Student: The target is a YbaK/aminoacyl-tRNA synthetase-associated domain-containing protein: MDNCESKLKKYISEHNIRAEHLRFEKSLHSVQELLRVTGLPLEEITKTIIFTGGDNGERTHEMRQSAVAAMIPAMFRVSASRLKEAVGFDVEIAMPKEALERTGYPVGGMPCFGYDAMLIVDPKVLDREYVYTGGGSEFSIIKMATSEILKFSPIIKRVTGKKSN

The starting antibody Fv, numbered sequentially along each chain, is: VH: QVQLQQSGAELARPGASVKLSCKATGYTFTNFQMQWVKQRPGQGMEWIGAIQFQVGYTRYTQKFKGKATLTADKSSSTAFMQLRSLASEDSAVYYCARPSFNVNFNGIAYWGQGTTLTVSS VL: QAVVTQESALTTSPGETVTLTCRSSTGPGGGIRFRNWVQEKPDHLFTGLIGGTSNRFPGVPARFSGSLIGDKAALTITGAQTEDEAIYFCALDYNGLYVFGGGTKLTVL

Tutor: All structures and outcomes here come from a model and remain unconfirmed by experiment.

Student: What happens with VL Gly31→Ile/Tyr94→Phe? Gly31 in CDR-L1 grazes target Glu14 and His15, and Tyr94 in CDR-L3 grazes target Asn16.

Tutor: The pair is computed to be unfavorable, so the starting design stays as the template. The mutant has no reliable placement, leaving the cause open.

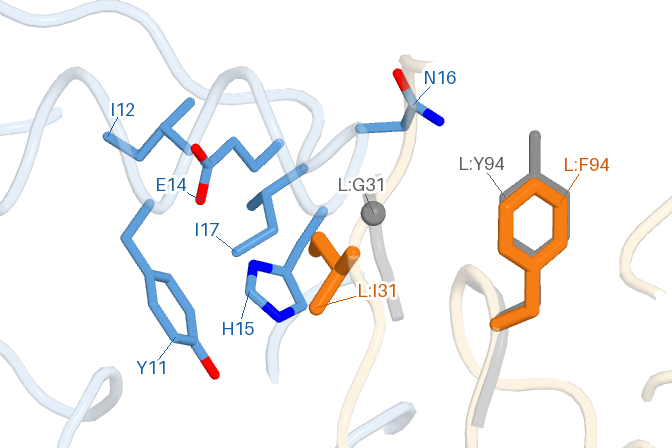
VL Gly31→Ile/Tyr94→Phe near target Glu14, His15 and Asn16, with old side chains gray, new ones orange and target residues blue. These views use one predicted model apiece and draw its polar contacts as dashes; the discussion ignores those that don't recur across predictions.

Student: And VH Gln52→Arg with VL Arg33→Gly? Gln52 in CDR-H2 hydrogen-bonds to the target's Pro154 backbone and contacts Ile156, while Arg33 rests against target His15.

Tutor: The modelled interface deteriorates, and the pose becomes uncertain. Both edits replace contacting side chains, so either could be responsible.

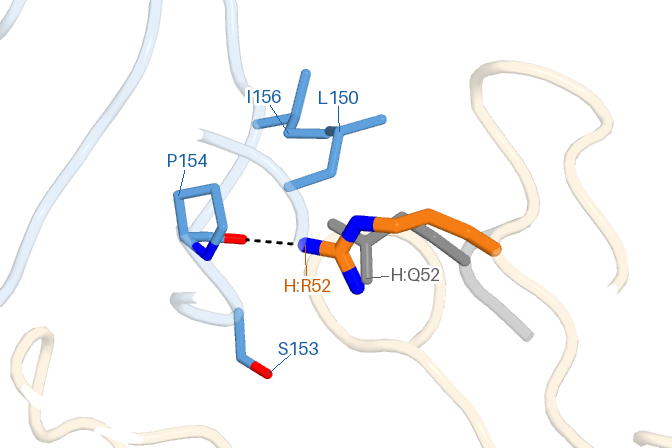
VH Gln52→Arg beside target Pro154 and Ile156.

Student: VH Arg59 sits near target Lys151, another positive charge. What about Arg59→Lys?

Tutor: That is expected to hurt. No dependable pose emerges to show why, though lysine would retain any repulsion.

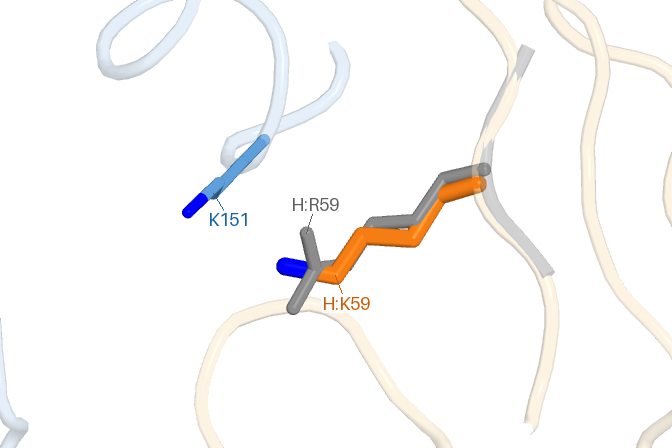
VH Arg59→Lys near target Lys151.

Student: What if VH Arg59→Gln removes the charge beside Lys151?

Tutor: This too is computed to be unfavorable, without a clear pose. Since keeping and removing the charge both lose ground, arginine's reach or hydrogen bonding may matter more than the repulsion.

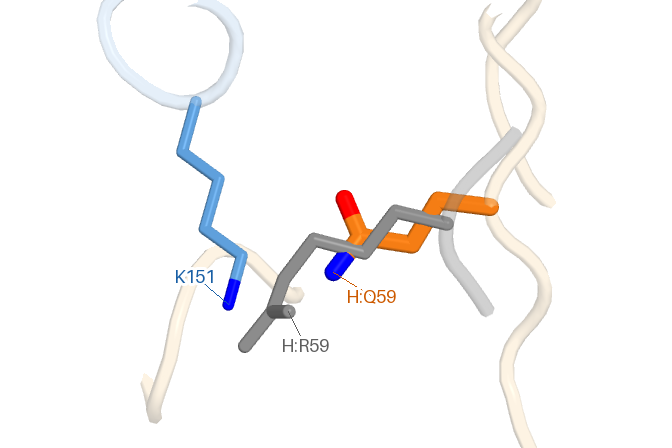
VH Arg59→Gln near target Lys151.

Student: How about VH Gln54→Asn with VL Gly30→Thr? Gln54 lies against target Ile156, and Gly30 has no stable contact.

Tutor: The modelled interface improves, making this the template. Asn54 only brushes Ile156, Thr30 brushes target Glu14, and VH Gln52 loses its bond to Pro154. These contacts don't explain the gain.

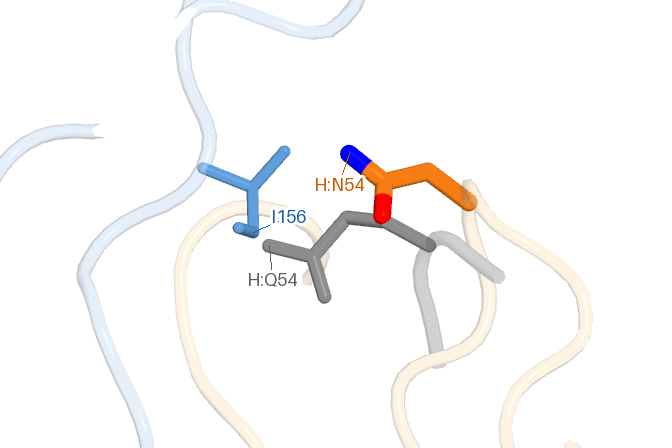
VH Gln54→Asn beside target Ile156.

Student: VH Pro99 in CDR-H3 contacts target Ser153. What does Pro99→Leu do?

Tutor: It is expected to hurt badly, and the model cannot settle on a pose. Proline restricts the backbone, so it may hold the base of this loop in shape.

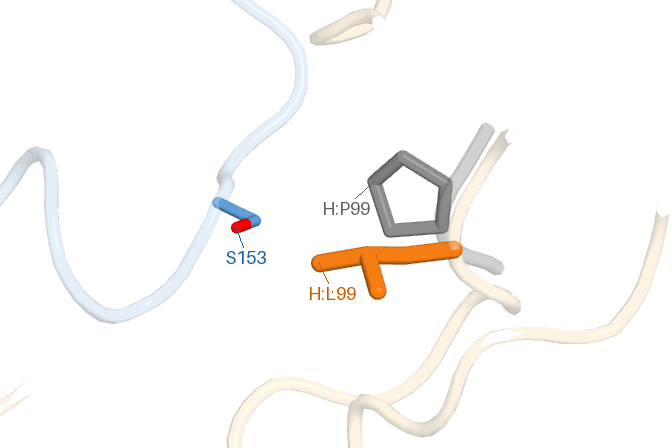
VH Pro99→Leu beside target Ser153.

Student: Next is VH Asn104→Gln with VL Gly29→Asn/Ile32→Ser. Asn104 hydrogen-bonds to target Tyr11 and contacts Tyr115 and Asp116. Gly29 skims target Glu14, and Ile32 skims Glu14 and His15.

Tutor: The combination is computed to be favorable and carries forward. Gln104 still contacts Tyr115 and Asp116, now bonding to the Tyr115 backbone. Asn29 has no steady partner, but Ser32 bonds to His15 through both backbone and side chain. A small polar residue plausibly suits that histidine, though no edit is tested alone.

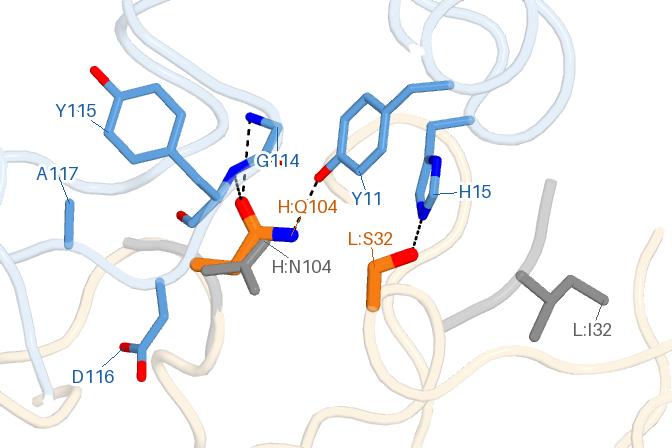
VH Asn104→Gln and VL Ile32→Ser with target Tyr11, His15, Tyr115 and Asp116.

Student: What about VH Tyr57→Thr with VL Asn55→Asp? Tyr57 leans on target Leu150, and Asn55 in CDR-L2 just reaches target Glu62.

Tutor: The modelled interface deteriorates sharply, with no trustworthy placement. Threonine may be too short to cover Leu150, and aspartate could repel Glu62.

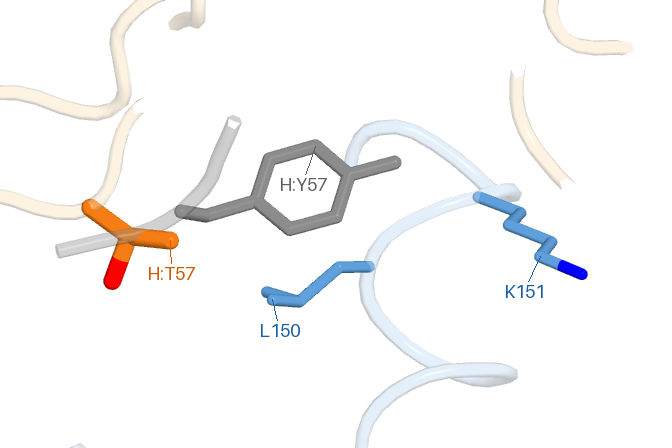
VH Tyr57→Thr near target Leu150 and Lys151.

Student: And VH Gln52→Glu/Val103→Gly? Gln52 contacts target Ile156. Val103 shares a backbone hydrogen bond with target Ala117 and nestles against Leu119, Phe152 and Pro154.

Tutor: These are expected to help, and both enter the template. The pose shifts: Glu52 contacts Ile155 and Ile156 and bonds to the Ile156 backbone, while Gly103 pairs its backbone with Ser153. VH Asn31 and Gln33 gain bonds to target Lys157 and the Pro154 backbone, although Asn31 loses its backbone pairing with Ile156. Perhaps glycine lets the loop reseat along this stretch, but the two edits cannot be separated.

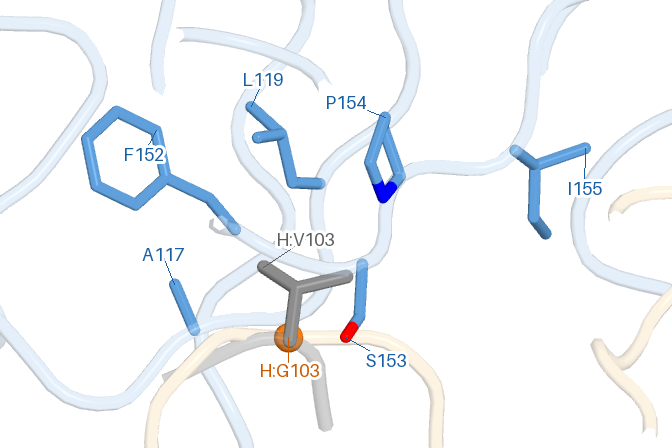
VH Val103→Gly among target Ala117, Leu119, Phe152, Ser153 and Pro154.

Student: How does VH Phe32→Lys/Phe105→Lys fare? Phe32 now has no steady contact, and Phe105 lies against target Tyr115 and Asp116.

Tutor: It is computed to be strongly unfavorable, and its pose is unresolved. Lysine could pair with Asp116 in principle, but the lost rings may matter more, for contact or for loop shape.

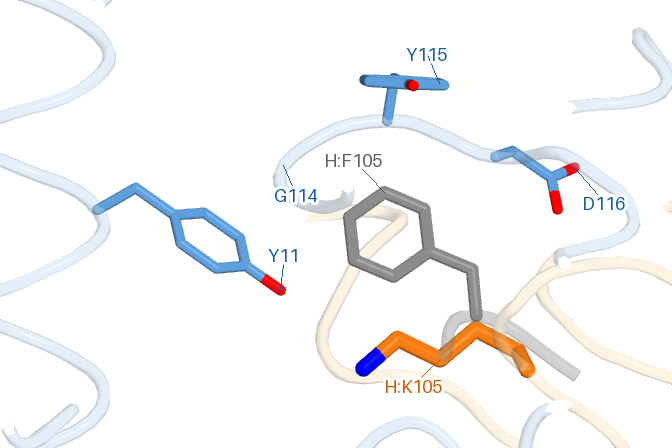
VH Phe105→Lys near target Tyr11, Tyr115 and Asp116.

Student: Then VH Asn102→Asp with VL Arg33→Ile? Asn102 pairs backbones with target Leu119 and contacts Ile155. Arg33 lightly touches target Glu14 and His15.

Tutor: Expect this to hurt considerably; the model finds no convincing pose. A charge beside hydrophobic Ile155 may be costly, as may losing the positive charge near Glu14.

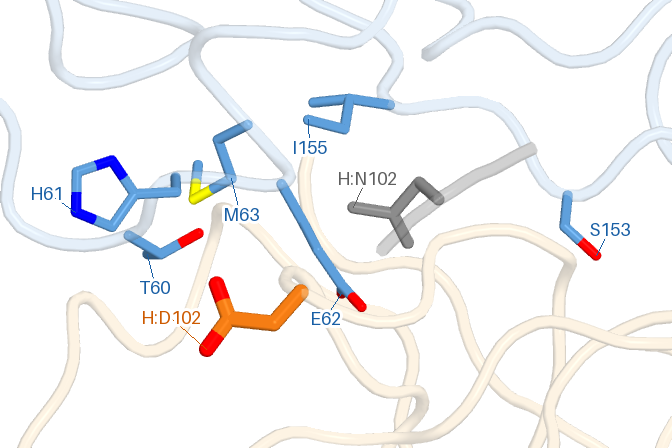
VH Asn102→Asp near target Glu62, Met63 and Ile155.

Student: What about VH Phe32→Ile/Tyr57→Val? Phe32 lacks a steady partner, while Tyr57 covers target Leu150 and Ile156.

Tutor: The modelled interface deteriorates greatly. In a shifted pose, Ile32 grazes target Ser153 and Val57 reaches only Leu150. Some contacts form elsewhere, but VH Asn31, Gln33 and Glu52 lose their bonds to Lys157, Pro154 and Ile156. Both mutants that shrink Tyr57 fare poorly, suggesting its ring matters, though each has a second edit.

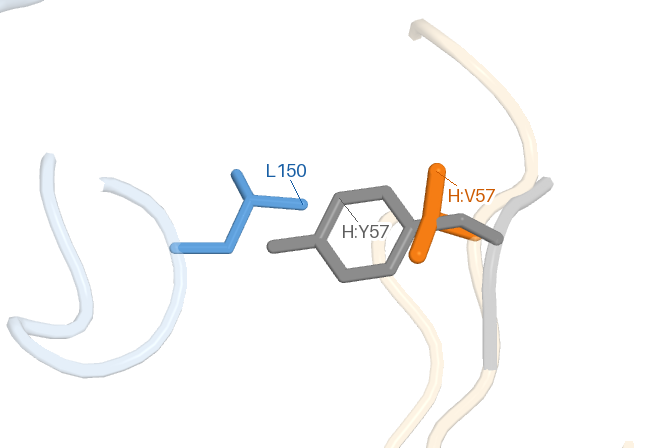
VH Tyr57→Val beside target Leu150.

Student: And VH Asn54→Tyr with VL Arg33→Met/Asn95→Ser? Asn54 contacts target Lys157, Arg33 grazes Glu14 and His15, and Asn95 hydrogen-bonds to target Lys151.

Tutor: The set is computed to be very unfavorable. Tyr54 meets target Pro123 and Ile156, and Met33 meets His15, but Ser95 loses the Lys151 bond. The same three VH bonds disappear, with Gln33 bonding to Leu150 and Ser153 instead. The added hydrophobic contact apparently cannot compensate.

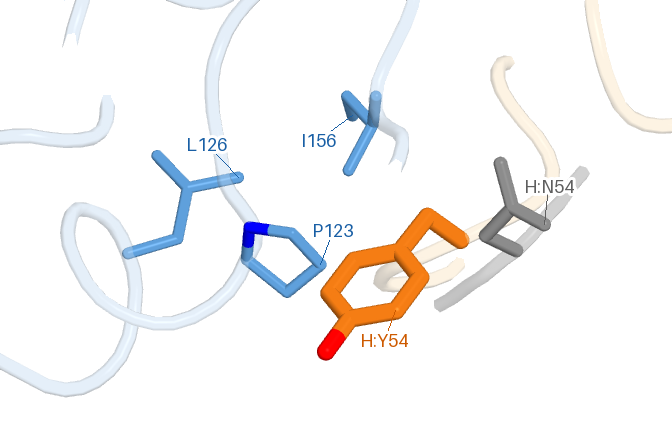
VH Asn54→Tyr with target Pro123, Leu126 and Ile156.

Student: What of VH Phe101→Tyr/Asn102→Arg? Phe101 rests on target Ala117 and Met118, and Asn102 pairs with the Leu119 backbone and contacts Ile155.

Tutor: Together they are expected to hurt severely. The pose moves, leaving Tyr101 without steady contact and Arg102 just brushing target Met63. The backbone pairings with Leu119 and Ser153 both vanish, so the loop may be unable to accommodate the added bulk.

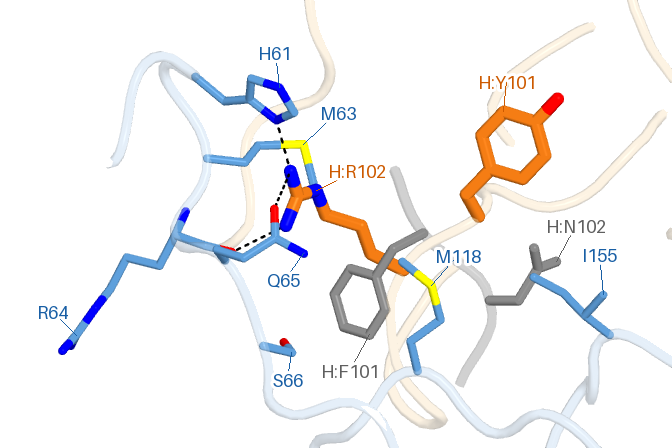
VH Phe101→Tyr/Asn102→Arg near target Met63, Met118 and Ile155.

Student: And VH Phe101→Tyr alone, from the same seat on Ala117 and Met118?

Tutor: The modelled interface improves, and the template takes the edit. Tyr101 contacts target Met63 and Met118 and hydrogen-bonds to Asp116, so the hydroxyl seems to add a polar partner while the ring stays engaged. That points to Arg102 as the problem in the previous pair.

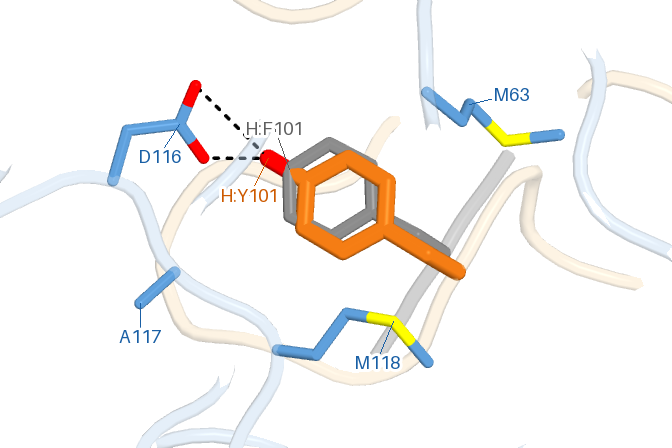
VH Phe101→Tyr with target Met63, Asp116, Ala117 and Met118.

Student: How about VH Val55→Ala with VL Leu97→Asp? Val55 touches target Ile156, and Leu97 has no steady contact.

Tutor: This is computed to be favorable and becomes the template. Ala55 still touches Ile156, and Asp97 remains unengaged. VH Gln104 and Phe105 gain contacts with target Phe113 and Tyr11, while VH Arg59 and VL Asn95 lose bonds to Leu150 and Lys151. Any benefit looks indirect.

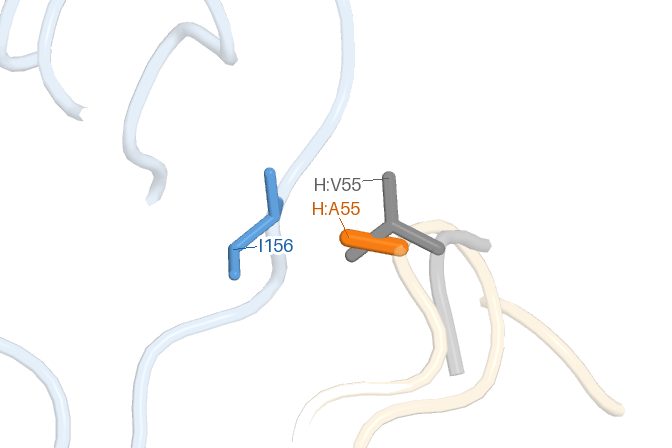
VH Val55→Ala beside target Ile156.

Student: What about VH Glu52→Lys/Asn54→Lys? Both residues bond to the target's Ile156 backbone. Glu52 also contacts Ile155, and Asn54 contacts Lys157.

Tutor: The modelled interface deteriorates heavily, and no firm pose remains. Two lysines near Lys157 could be repelled, and may be unable to reproduce those bonds.

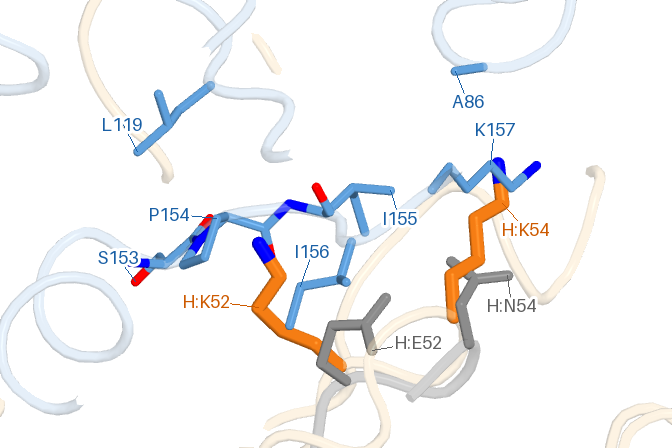
VH Glu52→Lys/Asn54→Lys near target Ile155, Ile156 and Lys157.

Student: Which design comes out best overall?

Tutor: The template with VH Gln52→Glu/Gln54→Asn/Val55→Ala/Phe101→Tyr/Val103→Gly/Asn104→Gln and VL Gly29→Asn/Gly30→Thr/Ile32→Ser/Leu97→Asp. It is computed to be far more favorable than the start, with a confidently modelled interface: VH: QVQLQQSGAELARPGASVKLSCKATGYTFTNFQMQWVKQRPGQGMEWIGAIEFNAGYTRYTQKFKGKATLTADKSSSTAFMQLRSLASEDSAVYYCARPSYNGQFNGIAYWGQGTTLTVSS VL: QAVVTQESALTTSPGETVTLTCRSSTGPNTGSRFRNWVQEKPDHLFTGLIGGTSNRFPGVPARFSGSLIGDKAALTITGAQTEDEAIYFCALDYNGDYVFGGGTKLTVL

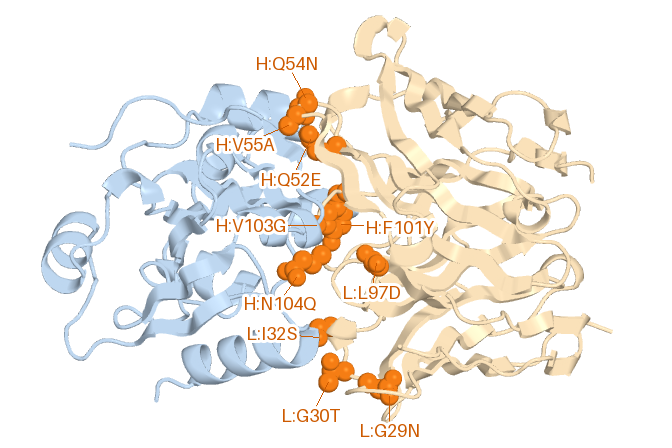
The final complex, with the target pale blue, the binder pale orange and side chains changed from the start as orange spheres.

Student: So what does this target want from a binder?

Tutor: The predictions favor hydrogen bonds along target Ser153 to Lys157, mostly to its backbone, from VH Asn31, Gln33, Glu52, Asn54 and Gly103. They favor aromatic rings at VH 57, over target Leu126, Leu150 and Ile156; at VH 101, where tyrosine also bonds to Asp116; and at VH 105, against Tyr11 and Tyr115. Neutral VH Asn102 pairs with target Leu119, and VH Gln104 bonds to Tyr11 and Gly114. Around target Glu14 and His15, they favor polar VL Ser32, Arg33 and Asp93.

They disfavor replacing VH Pro99 or Arg59, as the single edits show. With less certainty, since the evidence comes from combined edits, they disfavor positive charges at VH 52 and 54, either charge at VH 102, and loss of the rings at VH 32, 57 and 105.